Researcher: The target is a DUF3343 domain-containing protein from Oscillospiraceae: MKNELILLPSVTYAMKAKSILEQYQIRSYIQRTPKNVNIKSCGYCLFVPNRTDEAEKLLRQKGVRVLGRAEREKP

The starting nanobody, numbered sequentially along its chain, is: QVQLVESGGALVQPGGSLRLSCAASGFTSGILSMRWYRQAPGKEREWVAGVLVSDGATSYEDSVEGRFTISRDDARNTVYLQMNSLKPEDTAVYYCAASVLPEDGDDYDYWGQGTQVTVSS

In silico complex, binder last:
Amino acid sequence: MKNELILLPSVTYAMKAKSILEQYQIRSYIQRTPKNVNIKSCGYCLFVPNRTDEAEKLLRQKGVRVLGRAEREKP
Amino acid sequence: QVQLVESGGALVQPGGSLRLSCAASGFTSGILSMRWYRQAPGKEREWVAGVLVSDGATSYEDSVEGRFTISRDDARNTVYLQMNSLKPEDTAVYYCAASVLPEDGDDYDYWGQGTQVTVSS
Repeated sequence: MKNELILLPSVTYAMKAKSILEQYQIRSYIQRTPKNVNIKSCGYCLFVPNRTDEAEKLLRQKGVRVLGRAEREKP
Repeated sequence: QVQLVESGGALVQPGGSLRLSCAASGFTSGILSMRWYRQAPGKEREWVAGVLVSDGATSYEDSVEGRFTISRDDARNTVYLQMNSLKPEDTAVYYCAASVLPEDGDDYDYWGQGTQVTVSS
């Protein structure tokens, strides 16, 4: 259950990805990539609790460019 | 209690303009994003535009980019969709959606009732 953030290259990809996940009833939250991941990316991510592996697989099957995975900021 | 109320849908001629509004009320948790979707008869609902509250970043579906502009009034928790150069293919019910950070057991995506936009001679 680690690495529940799916990293995306832009807010547009995050919005599209969330729309796809909604059609498959997978909860997700769009947010900016946390500072502890990659500051230079200026990227966006989806927080997908519990079903992250399933969500990433689905997004890739639907043609969404996934940059990688990361853990949520802890404290 | 949580509400999203869309307004501004109308019948308009091709090439015309229209501004939709979505007023959010009753949210006790912070709103993370506000988004516009549309659904034409016989089609699946599709994402149109969105804005993140944290940094104001906006984005658009390819077919509306350059014609539609999403904006937000921070003071009133209201989001707008300015629709220019309207085409018959833009005819749909337009829905506003908002995401919040959920508290345990609560729904975290909220939807309005929709407002009808018809582009027709």

Modeller: The structures and binding effects, however plausible, are all computed predictions rather than measurements.

Researcher: How would V51→I, L52→E and A57→L, in the binder's CDR2, change the interaction?

Modeller: They are predicted to weaken it greatly. L52 sits against the target's V11, M15, I30 and Y44, while A57 meets V11 and V51 grazes M15. The variant has no reliable pose. A charge in that hydrophobic patch is a likely cause, though the mutations aren't separated.

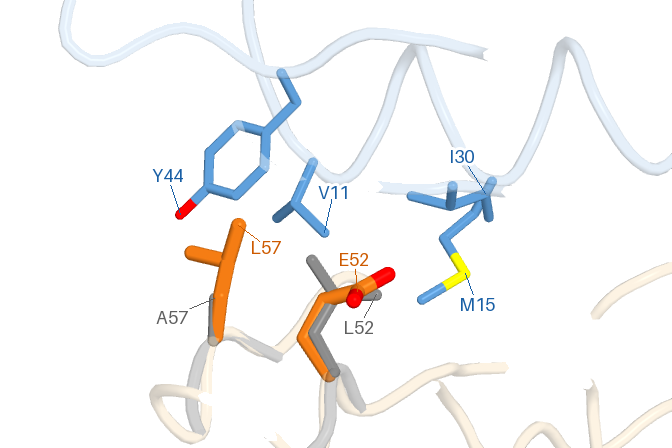
L52→E and A57→L overlaid near target V11, M15, I30 and Y44, with old side chains gray, new ones orange and target residues blue. The close-ups each come from a single predicted structure, whose polar contacts are dashed; the discussion ignores those that don't recur across predictions.

Researcher: Is binding lost with R35→E in CDR1 and D55→Q in CDR2?

Modeller: Yes, predicted binding declines. R35 forms a salt bridge with target E22, and D55 forms one with target R32 while hydrogen-bonding to Y44. The new contacts are uncertain, but glutamate could repel E22, and neutral glutamine cannot keep a salt bridge.

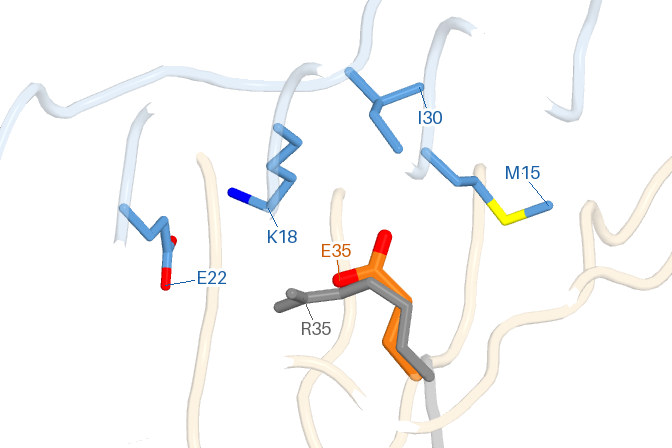
R35→E beside target M15, K18, E22 and I30.

Researcher: Would V51→I alone be an upgrade?

Modeller: Yes, a predicted upgrade, and this becomes the best design so far. Both side chains only graze target M15, so the contacts don't explain the gain.

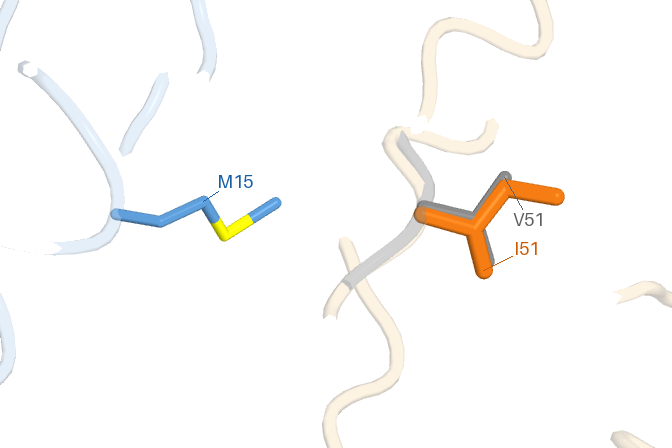
V51→I beside target M15.

Researcher: With I51 carried forward, does L52→D reduce the binder's hold?

Modeller: Yes, the modelled hold drops sharply. Leucine rests against target I30 and Y44, whereas aspartate yields no dependable pose. A short, charged side chain probably covers that surface poorly and is costly to remove from water.

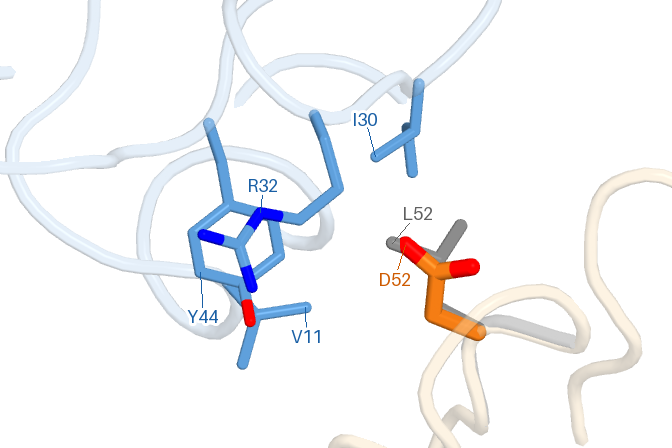
L52→D overlaid near target V11, I30, R32 and Y44.

Researcher: Should a design with T28→I in CDR1, L52→S in CDR2 and S99→D in CDR3 keep, gain or lose binding?

Modeller: It is expected to lose a great deal, and it cannot be placed with confidence. Beforehand, T28 has no stable contact, L52 covers target I30 and Y44, and S99 brushes target K18. Losing leucine's hydrophobic bulk is plausibly harmful, but the others may contribute.

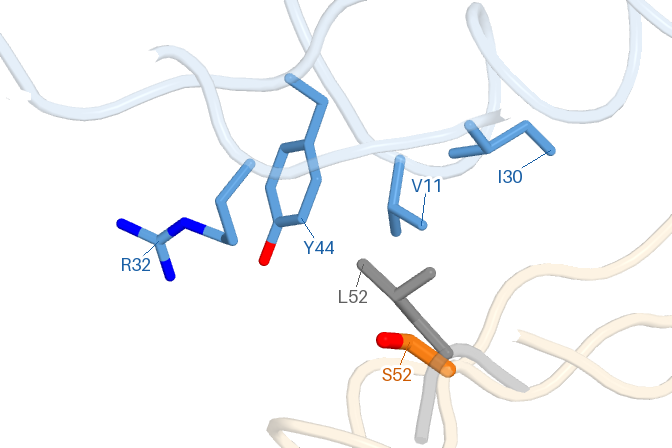
L52→S overlaid near target V11, I30, R32 and Y44.

Researcher: Suppose CDR3 carries D109→F. Is it a poorer binder?

Modeller: Yes, far poorer in the prediction, with no trustworthy pose. D109 makes a salt bridge to target K18, which phenylalanine cannot do. That pairing seems to be worth more than relief from the like charge of nearby target E22.

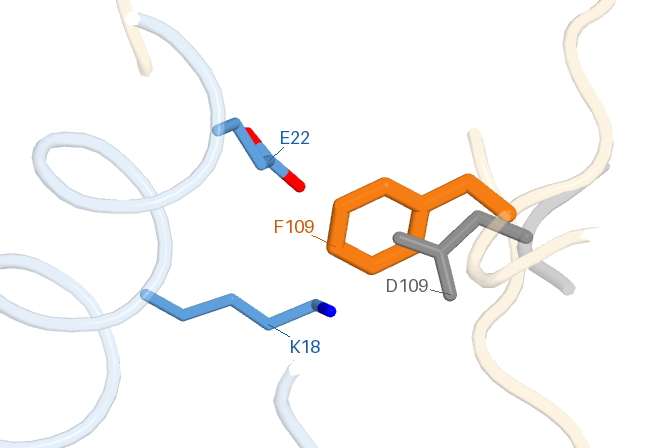
D109→F overlaid near target K18 and E22.

Researcher: What would L52→I, with L101→N in CDR3, do to the interaction?

Modeller: They are predicted to strengthen it, and both enter the best design so far. I52 keeps target I30 and Y44 and also reaches V11 and M15, although binder L32 loses target Y29. Position 101 has no lasting contact either way. Broader hydrophobic coverage may help, but neither mutation can be credited alone.

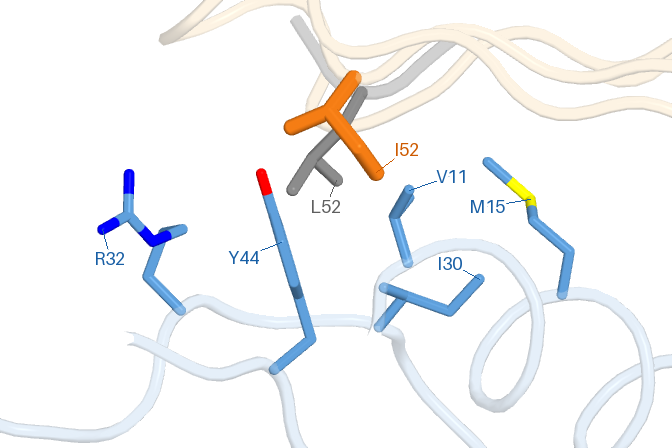
L52→I among target V11, M15, I30, R32 and Y44.

Researcher: Is binding lost with S59→V in CDR2, plus P102→F and D109→Y in CDR3?

Modeller: Yes, computed binding declines, and the binder docks differently. Position 59 moves from target V11 and T12 to M15, K18 and S19. Position 102 leaves target Y29 and F47 and merely brushes Y13. Y109 meets target V11 and C42, hydrogen-bonding to V11's backbone, but the K18 salt bridge is gone. The new contacts apparently don't repay the losses.

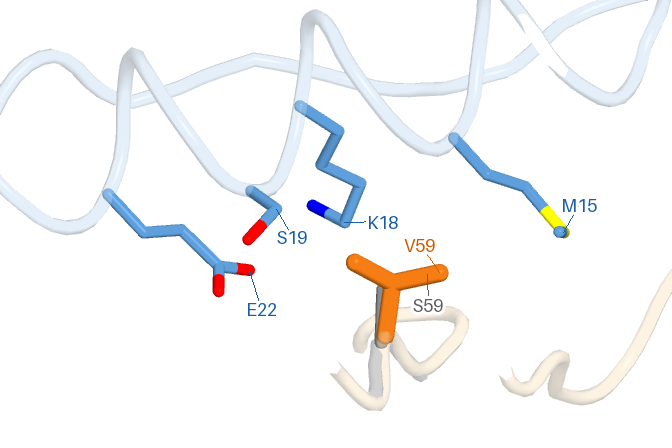
S59→V overlaid near target M15, K18, S19 and E22.

Researcher: Would swapping back with I51→V be an upgrade?

Modeller: No, the prediction is more of a wash, so I51 stays. Either residue just skims target M15. Isoleucine's earlier advantage may depend on the surrounding sequence.

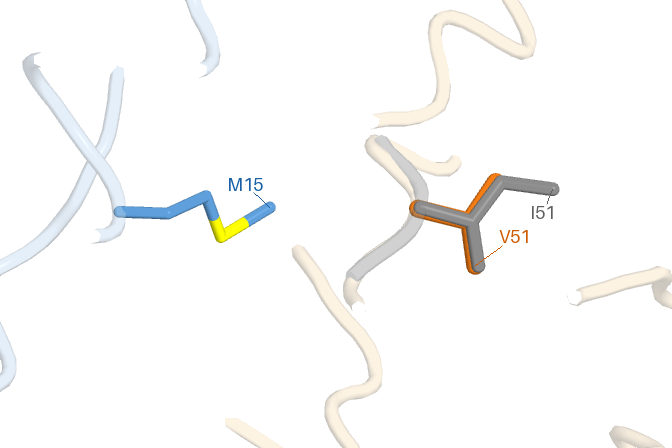
I51→V beside target M15.

Researcher: Does S54→L in CDR2, with E103→D and G105→D in CDR3, loosen the hold?

Modeller: No, the modelled hold is about the same, and none is kept. Position 54 loses a faint contact with target R32, and 105 stays unengaged. D103 gains a salt bridge to target R72, and binder W111 meets target E22. Salt bridges exposed to water often add little, which may apply here.

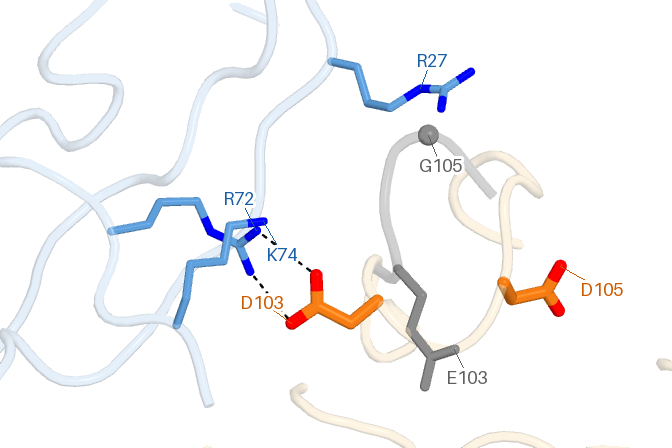
E103→D and G105→D near target R27, R72 and K74.

Researcher: Is a design with S29→A in CDR1, I52→L and P102→G expected to keep, gain or lose binding?

Modeller: It is expected to gain, making it the best design so far. L52 keeps target I30 and Y44 and trades V11 and M15 for R32. G102 gives up target Y29 and F47, and binder position 29 has no stable contact before or after. Elsewhere, binder D107 settles against target Y29 and binder D55 against target Y44, while binder Y108 stops leaning on target R27. Glycine may let CDR3 rearrange, but its effect isn't isolated.

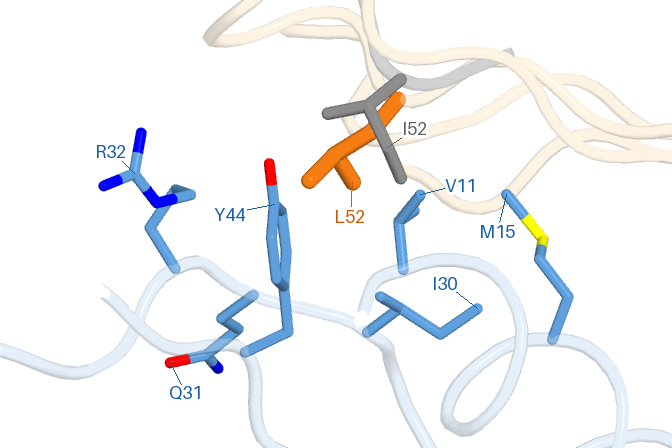
I52→L among target V11, M15, I30, R32 and Y44.

Researcher: With those three carried forward, suppose G50→V in CDR2 and S99→P are added. Is the binder poorer?

Modeller: Yes, it is predicted to be much poorer, with no clear pose. G50 lightly touches target M15, and S99 skims target K18 and Y29. Such faint contacts explain little. Valine might crowd the site, or proline might distort CDR3.

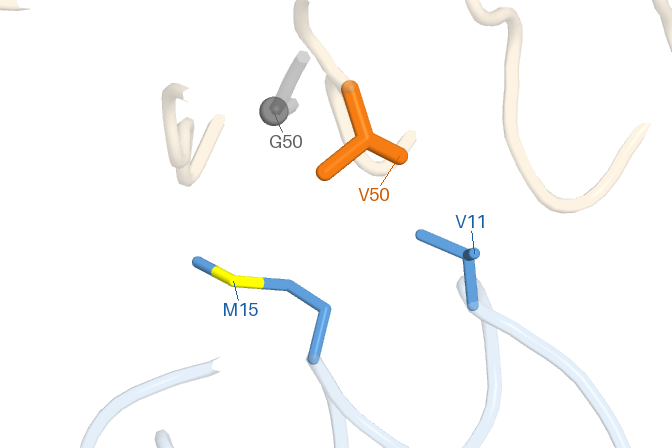
G50→V near target V11 and M15.

Researcher: How would D55→G and S59→F change the interaction?

Modeller: They would weaken it, by prediction. G55 loses the salt bridge to target R32 and the hydrogen bond and packing with Y44. The binder adopts another pose, with position 59 leaving target V11 and T12 for M15, K18 and S19. The lost charge, the bulky ring or both could be responsible.

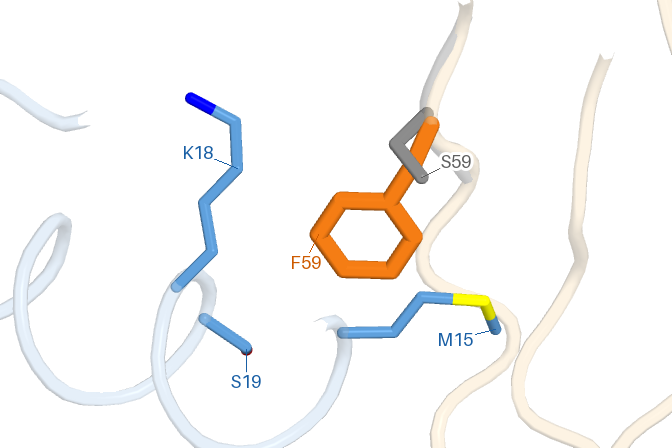
S59→F overlaid near target M15, K18 and S19.

Researcher: Is binding lost with L52→S, S99→D and G105→D?

Modeller: Yes, predicted binding falls steeply. Position 52 exchanges target I30, R32 and Y44 for V11 alone, D99 meets target I30, and 105 remains unengaged. The pose shifts, breaking the salt bridges from binder R35 and D55 to target E22 and R32. New packing by binder L32 and S54 apparently cannot compensate.

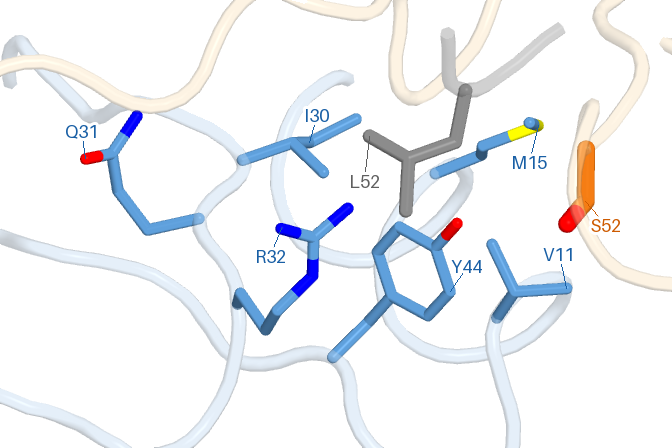
L52→S among target V11, M15, I30, R32 and Y44.

Researcher: Suppose only S99→T is swapped in. Is that an upgrade?

Modeller: No, a large predicted downgrade. Serine grazes target K18 and Y29, while threonine hydrogen-bonds to target T12 in a different pose. The old contacts don't explain so large an effect, but there may be little room for an extra methyl group.

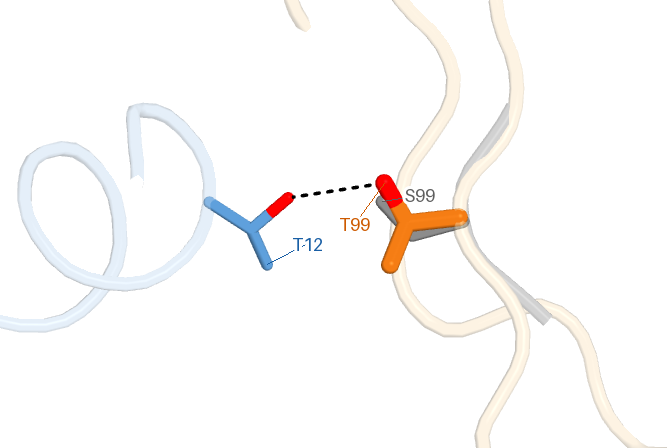
S99→T overlaid near target T12.

Researcher: Does L52→K reduce the hold on the target?

Modeller: Yes, the computed hold is greatly reduced, and no convincing pose emerges. Leucine lies against target I30, R32 and Y44. Lysine might repel R32, but aspartate also fares badly, so the shared problem is probably charge on a largely hydrophobic patch.

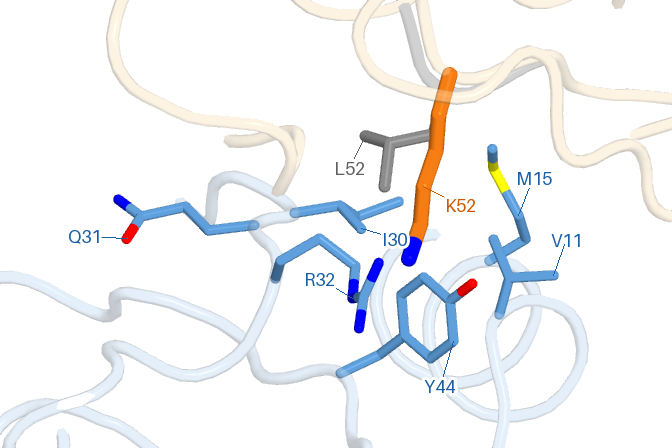
L52→K overlaid near target V11, M15, I30, R32 and Y44.

Researcher: Should S59→T keep, gain or lose binding?

Modeller: It is predicted to lose heavily. Serine fits against target V11 and T12, whereas threonine lands on K18 and I30 as the binder reorients. The designs with valine or phenylalanine here also change pose, suggesting a tight space beside the target's helix.

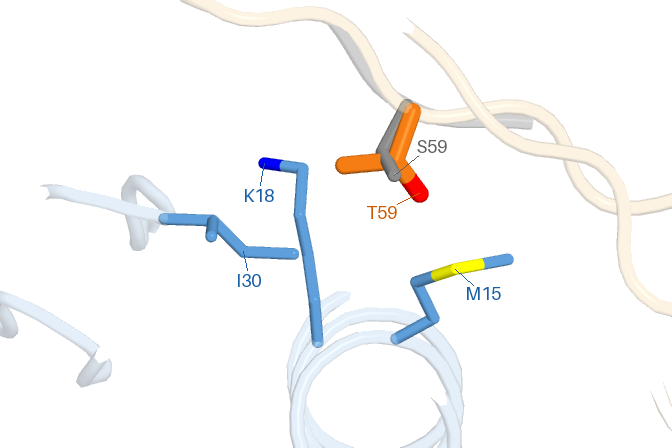
S59→T overlaid near target M15, K18 and I30.

Researcher: With A57→F, S99→T and CDR3's D106→T, would this be a poorer binder?

Modeller: Yes, a poorer one as modelled, again docked differently. Position 57 moves from target V11 to K18, S19 and E22, T99 hydrogen-bonds to target T12, and 106 has no stable contact either way. S99→T is unfavorable alone, so the loss can't be pinned on phenylalanine.

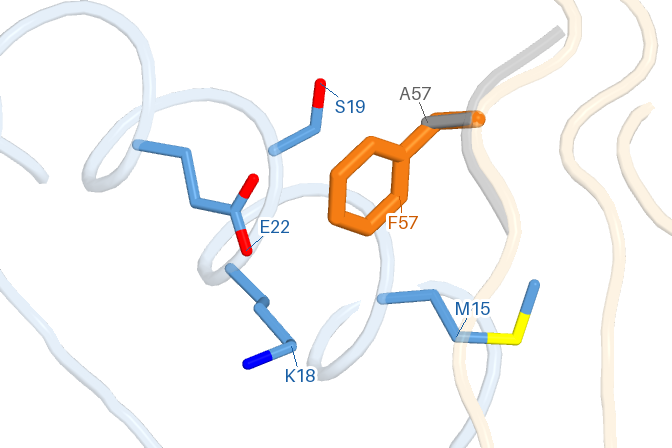
A57→F overlaid near target M15, K18, S19 and E22.

Researcher: Which design is best overall?

Modeller: The one with S29→A, V51→I, L101→N and P102→G, and leucine back at 52. It is predicted to bind far better than the start, with a confidently modelled interface: QVQLVESGGALVQPGGSLRLSCAASGFTAGILSMRWYRQAPGKEREWVAGILVSDGATSYEDSVEGRFTISRDDARNTVYLQMNSLKPEDTAVYYCAASVNGEDGDDYDYWGQGTQVTVSS

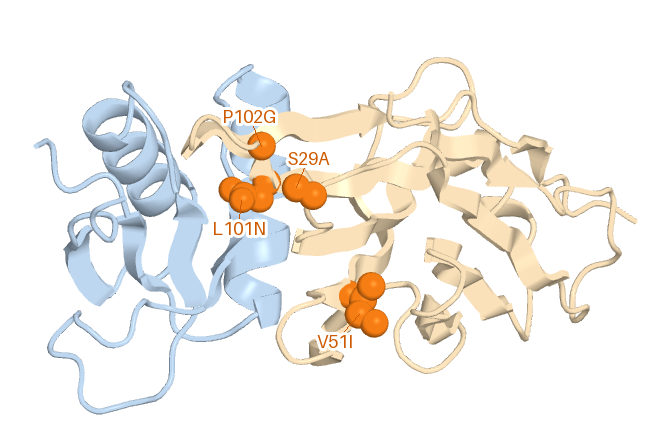
The final complex, with the target pale blue, the binder pale orange and side chains that differ from the start as orange spheres.

Researcher: What does this target want from a binder?

Modeller: The predictions favor leucine or isoleucine at binder position 52, against target I30 and Y44, along with complementary charges across the interface. Binder R35 pairs with target E22, D55 with R32, D109 with K18 and framework D62 with K16.

Framework aromatics cover the target's helix, with W47 on M15, K16 and S19, and Y37 and W111 on E22, though no mutation tests the framework. In CDR3, D107 lies against target Y29 and makes a backbone hydrogen bond to it.

The predictions also favor keeping serine at binder positions 59 and 99, where even threonine is costly, and, less certainly, the small G50 and A57. They argue against charged or small polar residues at 52, against giving up the salt bridges, and against adding bulk at those small positions.